A tryptophan sits in a loop on our target, and the binder in this story began with one of its strands hydrogen-bonded to that residue, backbone to backbone. The target was a DUF488 domain-containing protein from Nitrososphaeria, possibly just one domain of it, and the binder was a 93-residue minibinder.

Here is the target: MTIYTDSLTNLSRYKSDYYRIAVSATLPFELQHKMDAWFYDLSPSKSLTDKFERDELDINEYTDLYQKEMSATPAISNIKWIKDYSRRNDVVLLCYEPENMNKCHRHILKQLIENS

And here is the starting design: DLENKKIVIKTKEGFEMIGQLIETEDGYPTYFFTIYYENEDGERVELSMYKAFPLDDDDDLFGYLVENLKRFFAKFMNEDYDLDDFDDYIIDD

Backbone model:
């Protein structure tokens, strides 16, 4: 099956035949009950997010630091589970950035899961 | 009344989901789960996640919650469990 990435604003595109995983650091309450799971530990740390939004990091530095964050427990267990689950099920990873934002961590996360 | 309690759901194989109430907003409890299970490679793993559950207006709100937790755990395990195949209990602080 396939791992998809999308914006939380497009959640209505995904019905119950998708396993819908929020990977944002925050999640509005009205969306929490619509998720199959909220994997908070797959969101980048506040420190990393702040540095990137302030243009203190380029995309390569951000990617490297995010990958280091994802190599530790509990994040690495969540990544393994998503990979195993996605063999037989469609999964969508959701965060706030618009779907056309190439800098969102959900795209890095998808590649981490696929290469794990 | 569930504020300081953990709900444990167990499978026949001894896999566990332990849930702790984090918040309730507009009648929707959000739980933090730690799940201990065996993956497809036979490795014992621990995973954490959040899930909010819709509440029913049923007279047995606790029974309804436990049933939803069991359905959630069955879906997480990606297996065809009967609800009767799960044990449940509460750990008090």

That tryptophan was Trp38. On the target it was flanked by helical stretches carrying Phe29, Gln32 and His33 in one direction, and Asn78, Trp81 and Asp84 in the other. Every structure you will hear about was computed, and the effect of each sequence change was inferred from how a model judged the interface, not from an experiment.

We began with Y50A/A52L, in the binder's fourth strand. Tyr50 made that backbone bond and lay against the target's Trp38 and Tyr40, while Ala52 touched the target's Gln32. The predicted effect was strongly negative, and the model could no longer place the binder with confidence. Losing the aromatic ring is a plausible cause, though the bulkier leucine may have contributed.

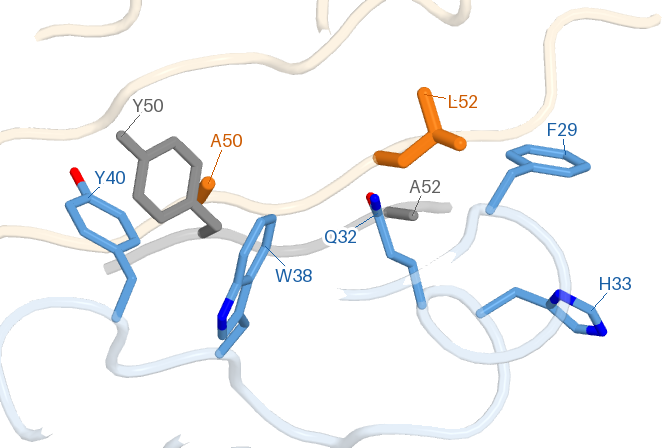
Y50A/A52L near the target's Phe29, Gln32, His33, Trp38 and Tyr40, with old side chains in gray, new ones in orange and target residues in blue. Each close-up shows one of several predicted models, with close polar atoms joined by dashes; some don't hold up in repeat predictions, and the text doesn't count them.

Next came Y28R/Y50I, which replaced the same tyrosine along with the binder's Tyr28, a third-strand residue resting on the target's Phe29 and His33. This too had a large negative predicted effect, leaving no reliable pose. Isoleucine suits a strand but lacks a flat face to lay against aromatic neighbors. Still, with both rings gone, we could not blame either alone.

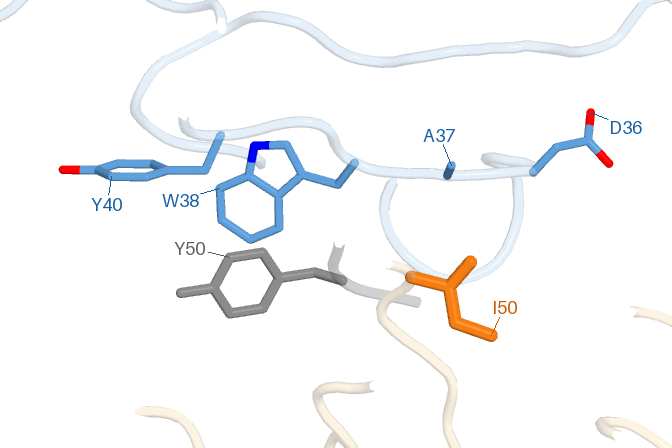
Y50I, laid onto the earlier design's pose, with the target's Asp36, Ala37, Trp38 and Tyr40.

In K51I/F76V, the binder gave up Lys51, which hydrogen-bonded to the backbone of the target's Met35, and the helix residue Phe76, which leaned on the target's Trp81. The prediction was sharply negative, with the binder's position uncertain. Isoleucine has no side-chain donor and valine has little reach, so either loss might have mattered.

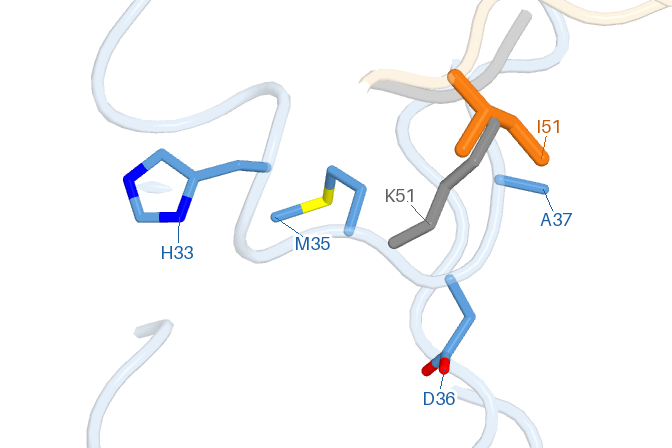
K51I, laid onto the earlier design's pose, with the target's His33, Met35, Asp36 and Ala37.

Then we had D26E/L47A. The binder's Asp26, in a loop, had no steady partner, and its Leu47, in the fourth strand, pressed against the target's Asn78 and Trp81. The predicted effect was strongly positive, and this became the best design so far. Glu26 reached the target's Phe29, Ala47 only grazed Asn78, and the binder's Lys51 gained contact with the target's Asp36. Perhaps the smaller side chain let the strand settle, or the longer one added useful packing; we could not separate them.

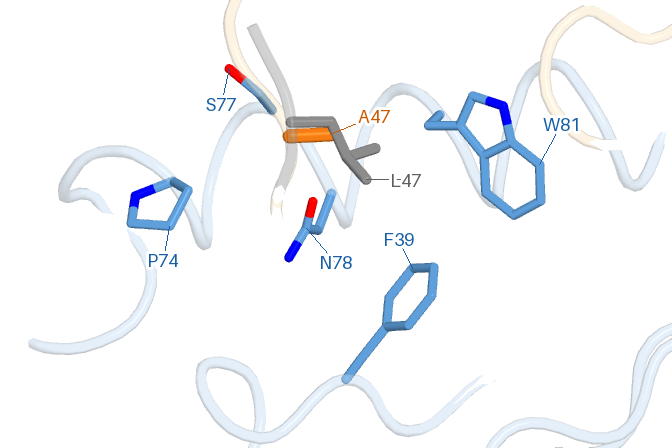
L47A with the target's Phe39, Pro74, Ser77, Asn78 and Trp81.

With both substitutions carried forward, E25F changed a glutamate in the binder's second strand that lay against the target's Phe29. The predicted effect was neutral, so it was not kept. Phenylalanine touched the same ring, but the binder's Glu26 lost its contact there, so one contact may simply have been traded for another.

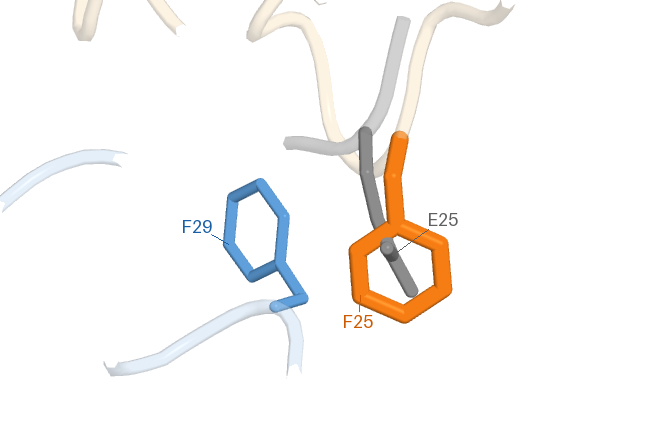
E25F beside the target's Phe29.

K51N addressed the binder's Lys51 alone, with its bond to the target's Met35 backbone and its packing on Asp36. Here the predicted effect was heavily negative. Asparagine bonded to the Asp36 backbone instead, and the binder's Glu40 gained a salt bridge to the target's Arg88, without making up the loss. Lysine's length and its charge near an aspartate probably both counted.

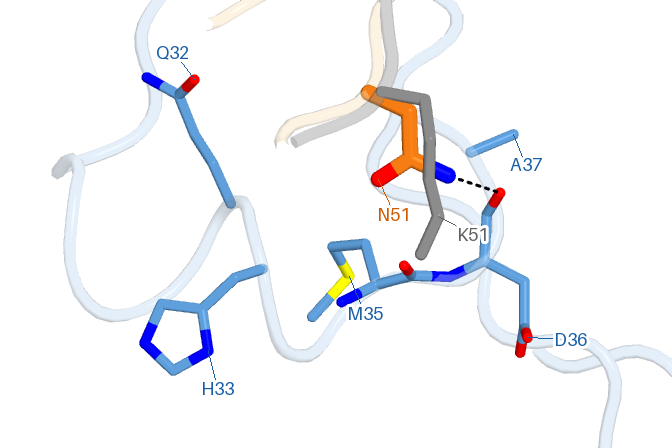
K51N with the target's Gln32, His33, Met35, Asp36 and Ala37.

Along the same binder strand, M49Y replaced a methionine lying on the target's Ala37 and Phe39. The result was a large negative predicted effect and no trustworthy placement. Methionine can bend to fit a surface, and a rigid ring probably could not be accommodated as well.

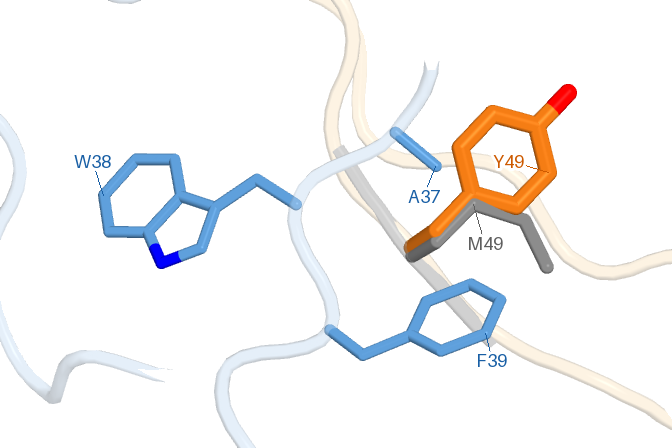
M49Y with the target's Ala37, Trp38 and Phe39.

E25Y returned to the binder's Glu25 and its contact with the target's Phe29. The predicted effect was negligible, and the glutamate stayed. Tyrosine kept the contact, but a ring apparently offered no advantage here, with or without a hydroxyl.

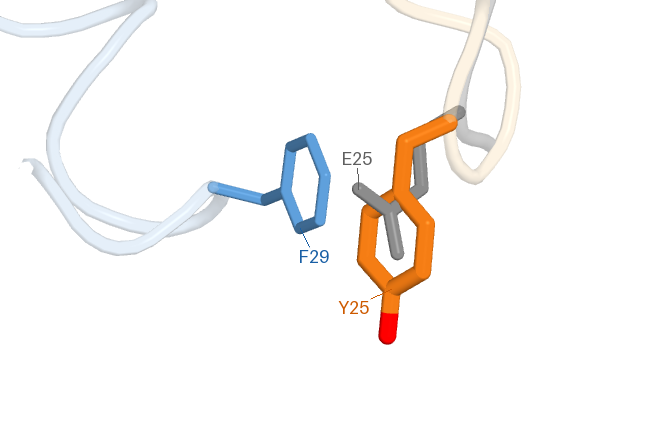
E25Y beside the target's Phe29.

What about A47H, where the binder's alanine only brushed the target's Asn78? Its predicted effect was steeply negative, and the pose became uncertain. Leucine had fitted here in the starting design, so the trouble may have been histidine's stiff, polar ring as much as its size.

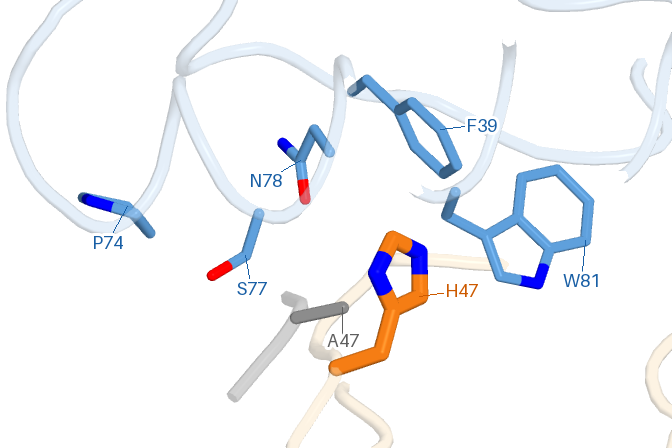
A47H with the target's Phe39, Pro74, Ser77, Asn78 and Trp81.

M49F/F76H changed the binder's methionine over the target's Ala37 and Phe39, together with Phe76, which packed against Trp81 and made a backbone hydrogen bond to it. The predicted effect came out strongly negative. Phe49 retained methionine's partners, while His76 touched the target's Trp81 and Tyr19 and hydrogen-bonded to the latter. But the backbone bond disappeared, as did a bond from the binder's Thr30 to the target's Gln32, and contacts around the target's Asp84 rearranged. Either substitution could have disturbed the fit.

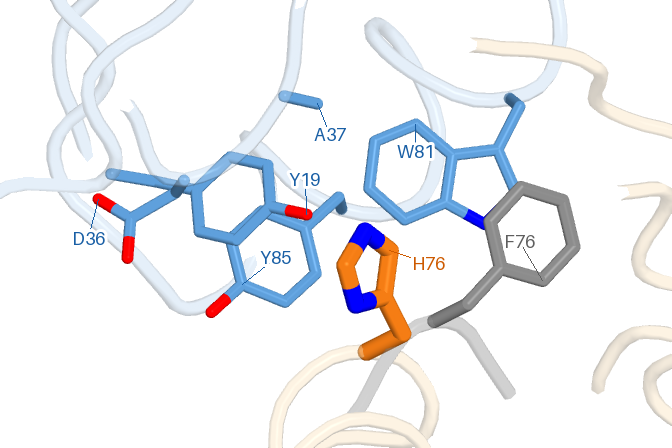
F76H with the target's Tyr19, Asp36, Ala37, Trp81 and Tyr85.

The same phenylalanine appeared in M49F/N78D. The binder's Asn78, in a loop, had rested on the target's Tyr85 and made a backbone bond to Arg88. The predicted effect was negative, though less severely. Phe49 again touched the target's Ala37 and Phe39, but Asp78 found no lasting partner and the binder shifted. It gained contacts at the target's Trp81 and Asp84 while losing some at Phe29 and Gln32. Every candidate with a ring at 49 had now fared worse, although phenylalanine was never tested alone.

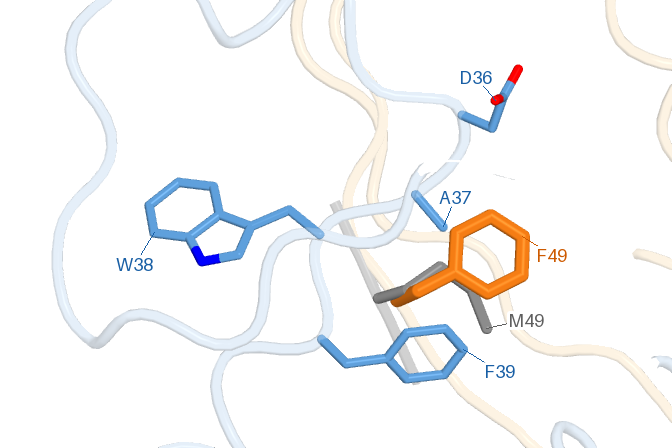
M49F with the target's Asp36, Ala37, Trp38 and Phe39.

E25R/N39S took the binder's Glu25, on the target's Phe29, and its third-strand Asn39, which skimmed the target's Lys80 and Asp84. There was essentially no predicted effect, and neither was retained. Arginine still lay on Phe29 and serine packed against Lys80. Position 25 seemed to accept long or aromatic side chains regardless of charge.

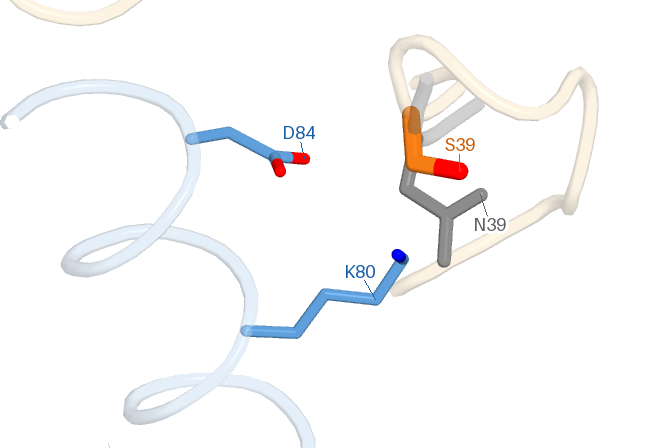
N39S with the target's Lys80 and Asp84.

With S48L we were back in the binder's fourth strand, where Ser48 hydrogen-bonded to the target's Asp41 and, through its backbone, to the target's Asn78. The predicted effect was decidedly negative, a large setback. Leucine kept the backbone bond and touched the target's Pro74, but the bond to the aspartate vanished. So did a salt bridge from the binder's own Asp41 to the target's Lys80. Hydrophobic bulk seemed a poor exchange for that small hydroxyl.

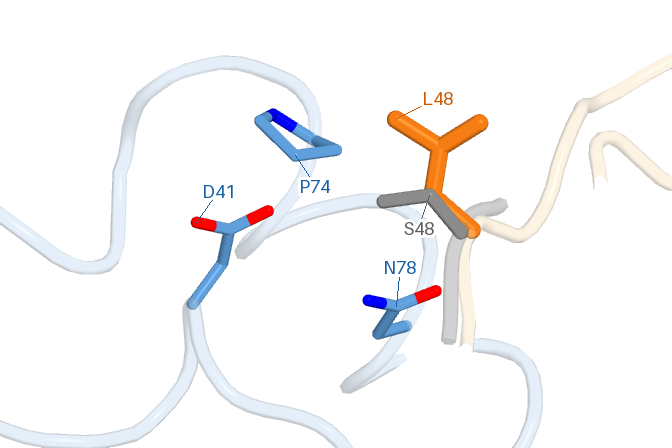
S48L with the target's Asp41, Pro74 and Asn78.

E46D/F72L shortened the binder's Glu46, whose backbone bonded to the target's Ser77, and its helical Phe72, which lightly touched the target's Tyr19, Asp36 and Ala37. Together they had a strongly negative predicted effect. Asp46 only brushed Ser77, Leu72 only brushed Asp36, and the binder's Glu26, Ser48 and Lys51 all lost contacts. Such scattered losses suggested a change in how the binder sat, which either substitution might have caused.

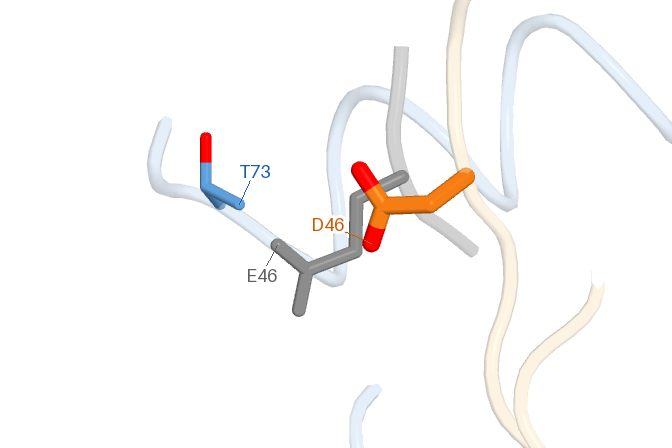
E46D with the target's Thr73.

A47G removed the methyl group of the binder's Ala47, which scarcely reached the target's Asn78. The predicted effect was severely negative, with no dependable pose. So faint a contact hardly explains that. More likely, glycine's flexibility loosened a strand that alanine and leucine had both supported.

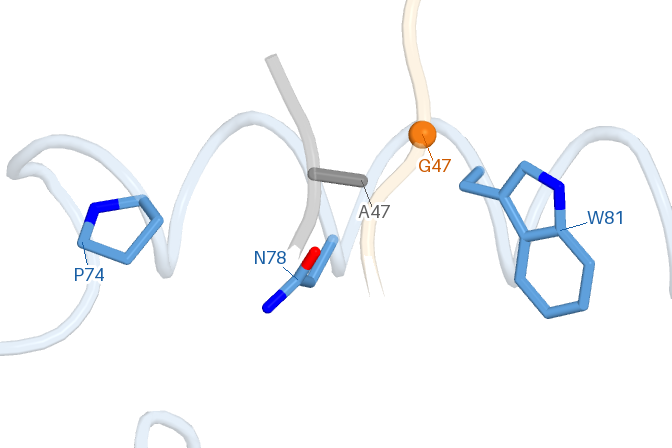
A47G with the target's Pro74, Asn78 and Trp81.

E40D shortened a binder loop residue that formed a salt bridge with the target's Arg87 while lying against the like-charged Asp84. The predicted effect was about nil, so Glu40 remained. Aspartate added a salt bridge to Arg88 and a backbone bond to Asp84, but the like charges stayed close. Extra polar contacts may be worth little where water competes for them.

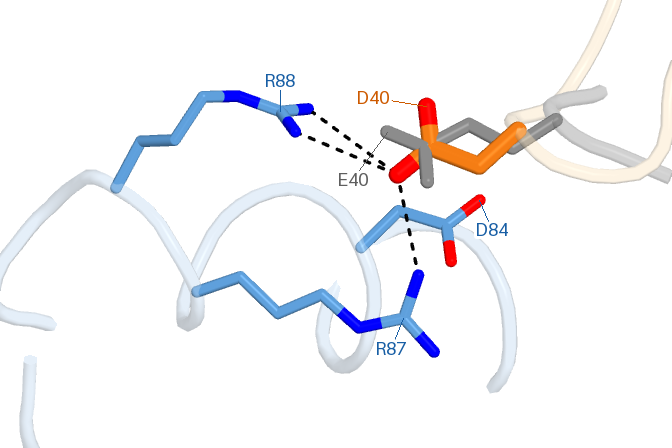
E40D with the target's Asp84, Arg87 and Arg88.

A52T enlarged the binder's Ala52, which sat against the target's Gln32 and His33. The predicted effect was clearly positive, making this the best design so far. Threonine kept that packing and hydrogen-bonded to Gln32, while the binder's Lys51 gained a bond to the target's Asp36 backbone. In exchange, the binder lost Thr30's bond to Gln32, Met49's contact with Ala37 and Lys75's salt bridge to Asp36. Threonine probably suited the spot because it favors strands and offers a hydroxyl to the glutamine.

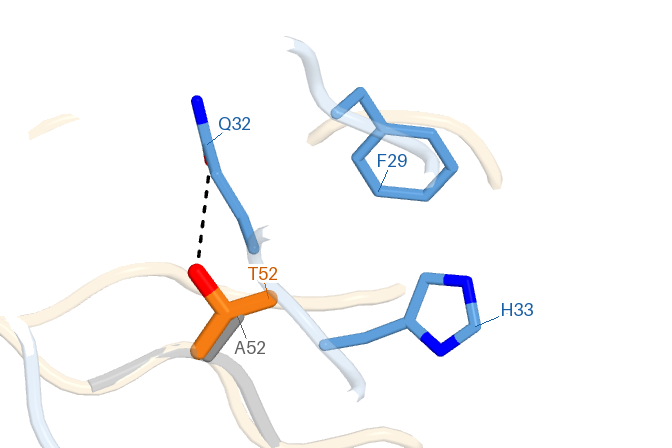
A52T with the target's Phe29, Gln32 and His33.

On that background, F72S replaced the binder's helical phenylalanine, with its light touch on the target's Tyr19, Asp36 and Ala37. We saw a large negative predicted effect. Serine made no steady contact. The binder's Met49 and Lys75 recovered their lost contacts, but Glu46 lost its bond to the target's Ser77, Ser48 its packing on Pro74, and Lys51 its packing on Asp36. The ring may have braced the binder's own fold, which would also fit the earlier result with leucine.

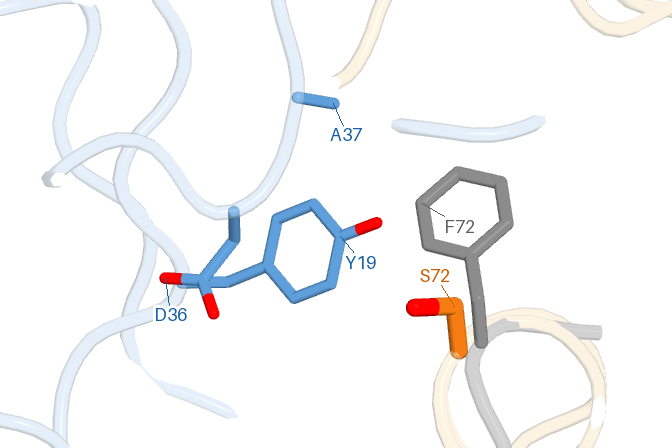
F72S with the target's Tyr19, Asp36 and Ala37.

The best design overall, then, carried D26E/L47A/A52T. Its modelled interface was confident, and the predicted effect relative to the start was strongly positive.

Here is its sequence: DLENKKIVIKTKEGFEMIGQLIETEEGYPTYFFTIYYENEDGERVEASMYKTFPLDDDDDLFGYLVENLKRFFAKFMNEDYDLDDFDDYIIDD

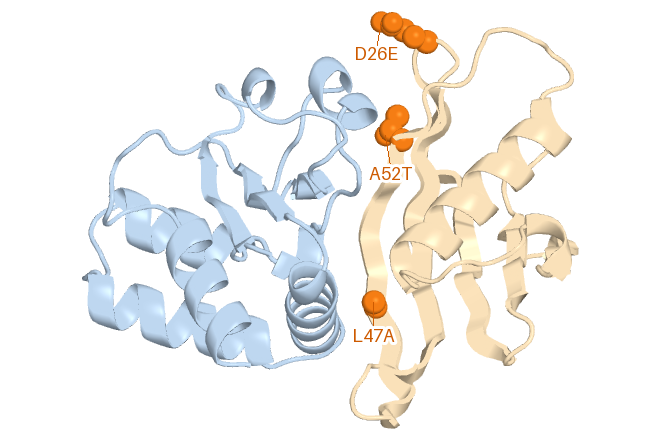
The whole final complex, with the target in pale blue, the binder in pale orange and the side chains that differ from the start as orange spheres.

So what does this target want? The predictions favored a binder whose fourth strand carried the interface, bonding through its backbone to the target's Trp38, Ser77 and Asn78. Along that strand they favored alanine at 47, a small hydroxyl at 48 for the target's Asp41, and flexible methionine at 49 against Phe39. They also favored a long, positive lysine at 51 for the Met35 and Asp36 backbone, and threonine at 52 for Gln32.

The binder's Tyr50 on the target's Trp38 and Tyr40, Tyr28 on Phe29 and His33, and Phe76 on Trp81 looked worth keeping, though each was only changed alongside another residue. The same caution applied to the binder's Glu26, Glu46 and Asn78. Binder position 25 was permissive, and either acid served at 40.

The predictions argued against glycine or histidine at binder position 47, leucine at 48, a ring at 49 and a shorter side chain at 51. They also argued against shrinking the binder's Phe72, however little of the target it appeared to touch.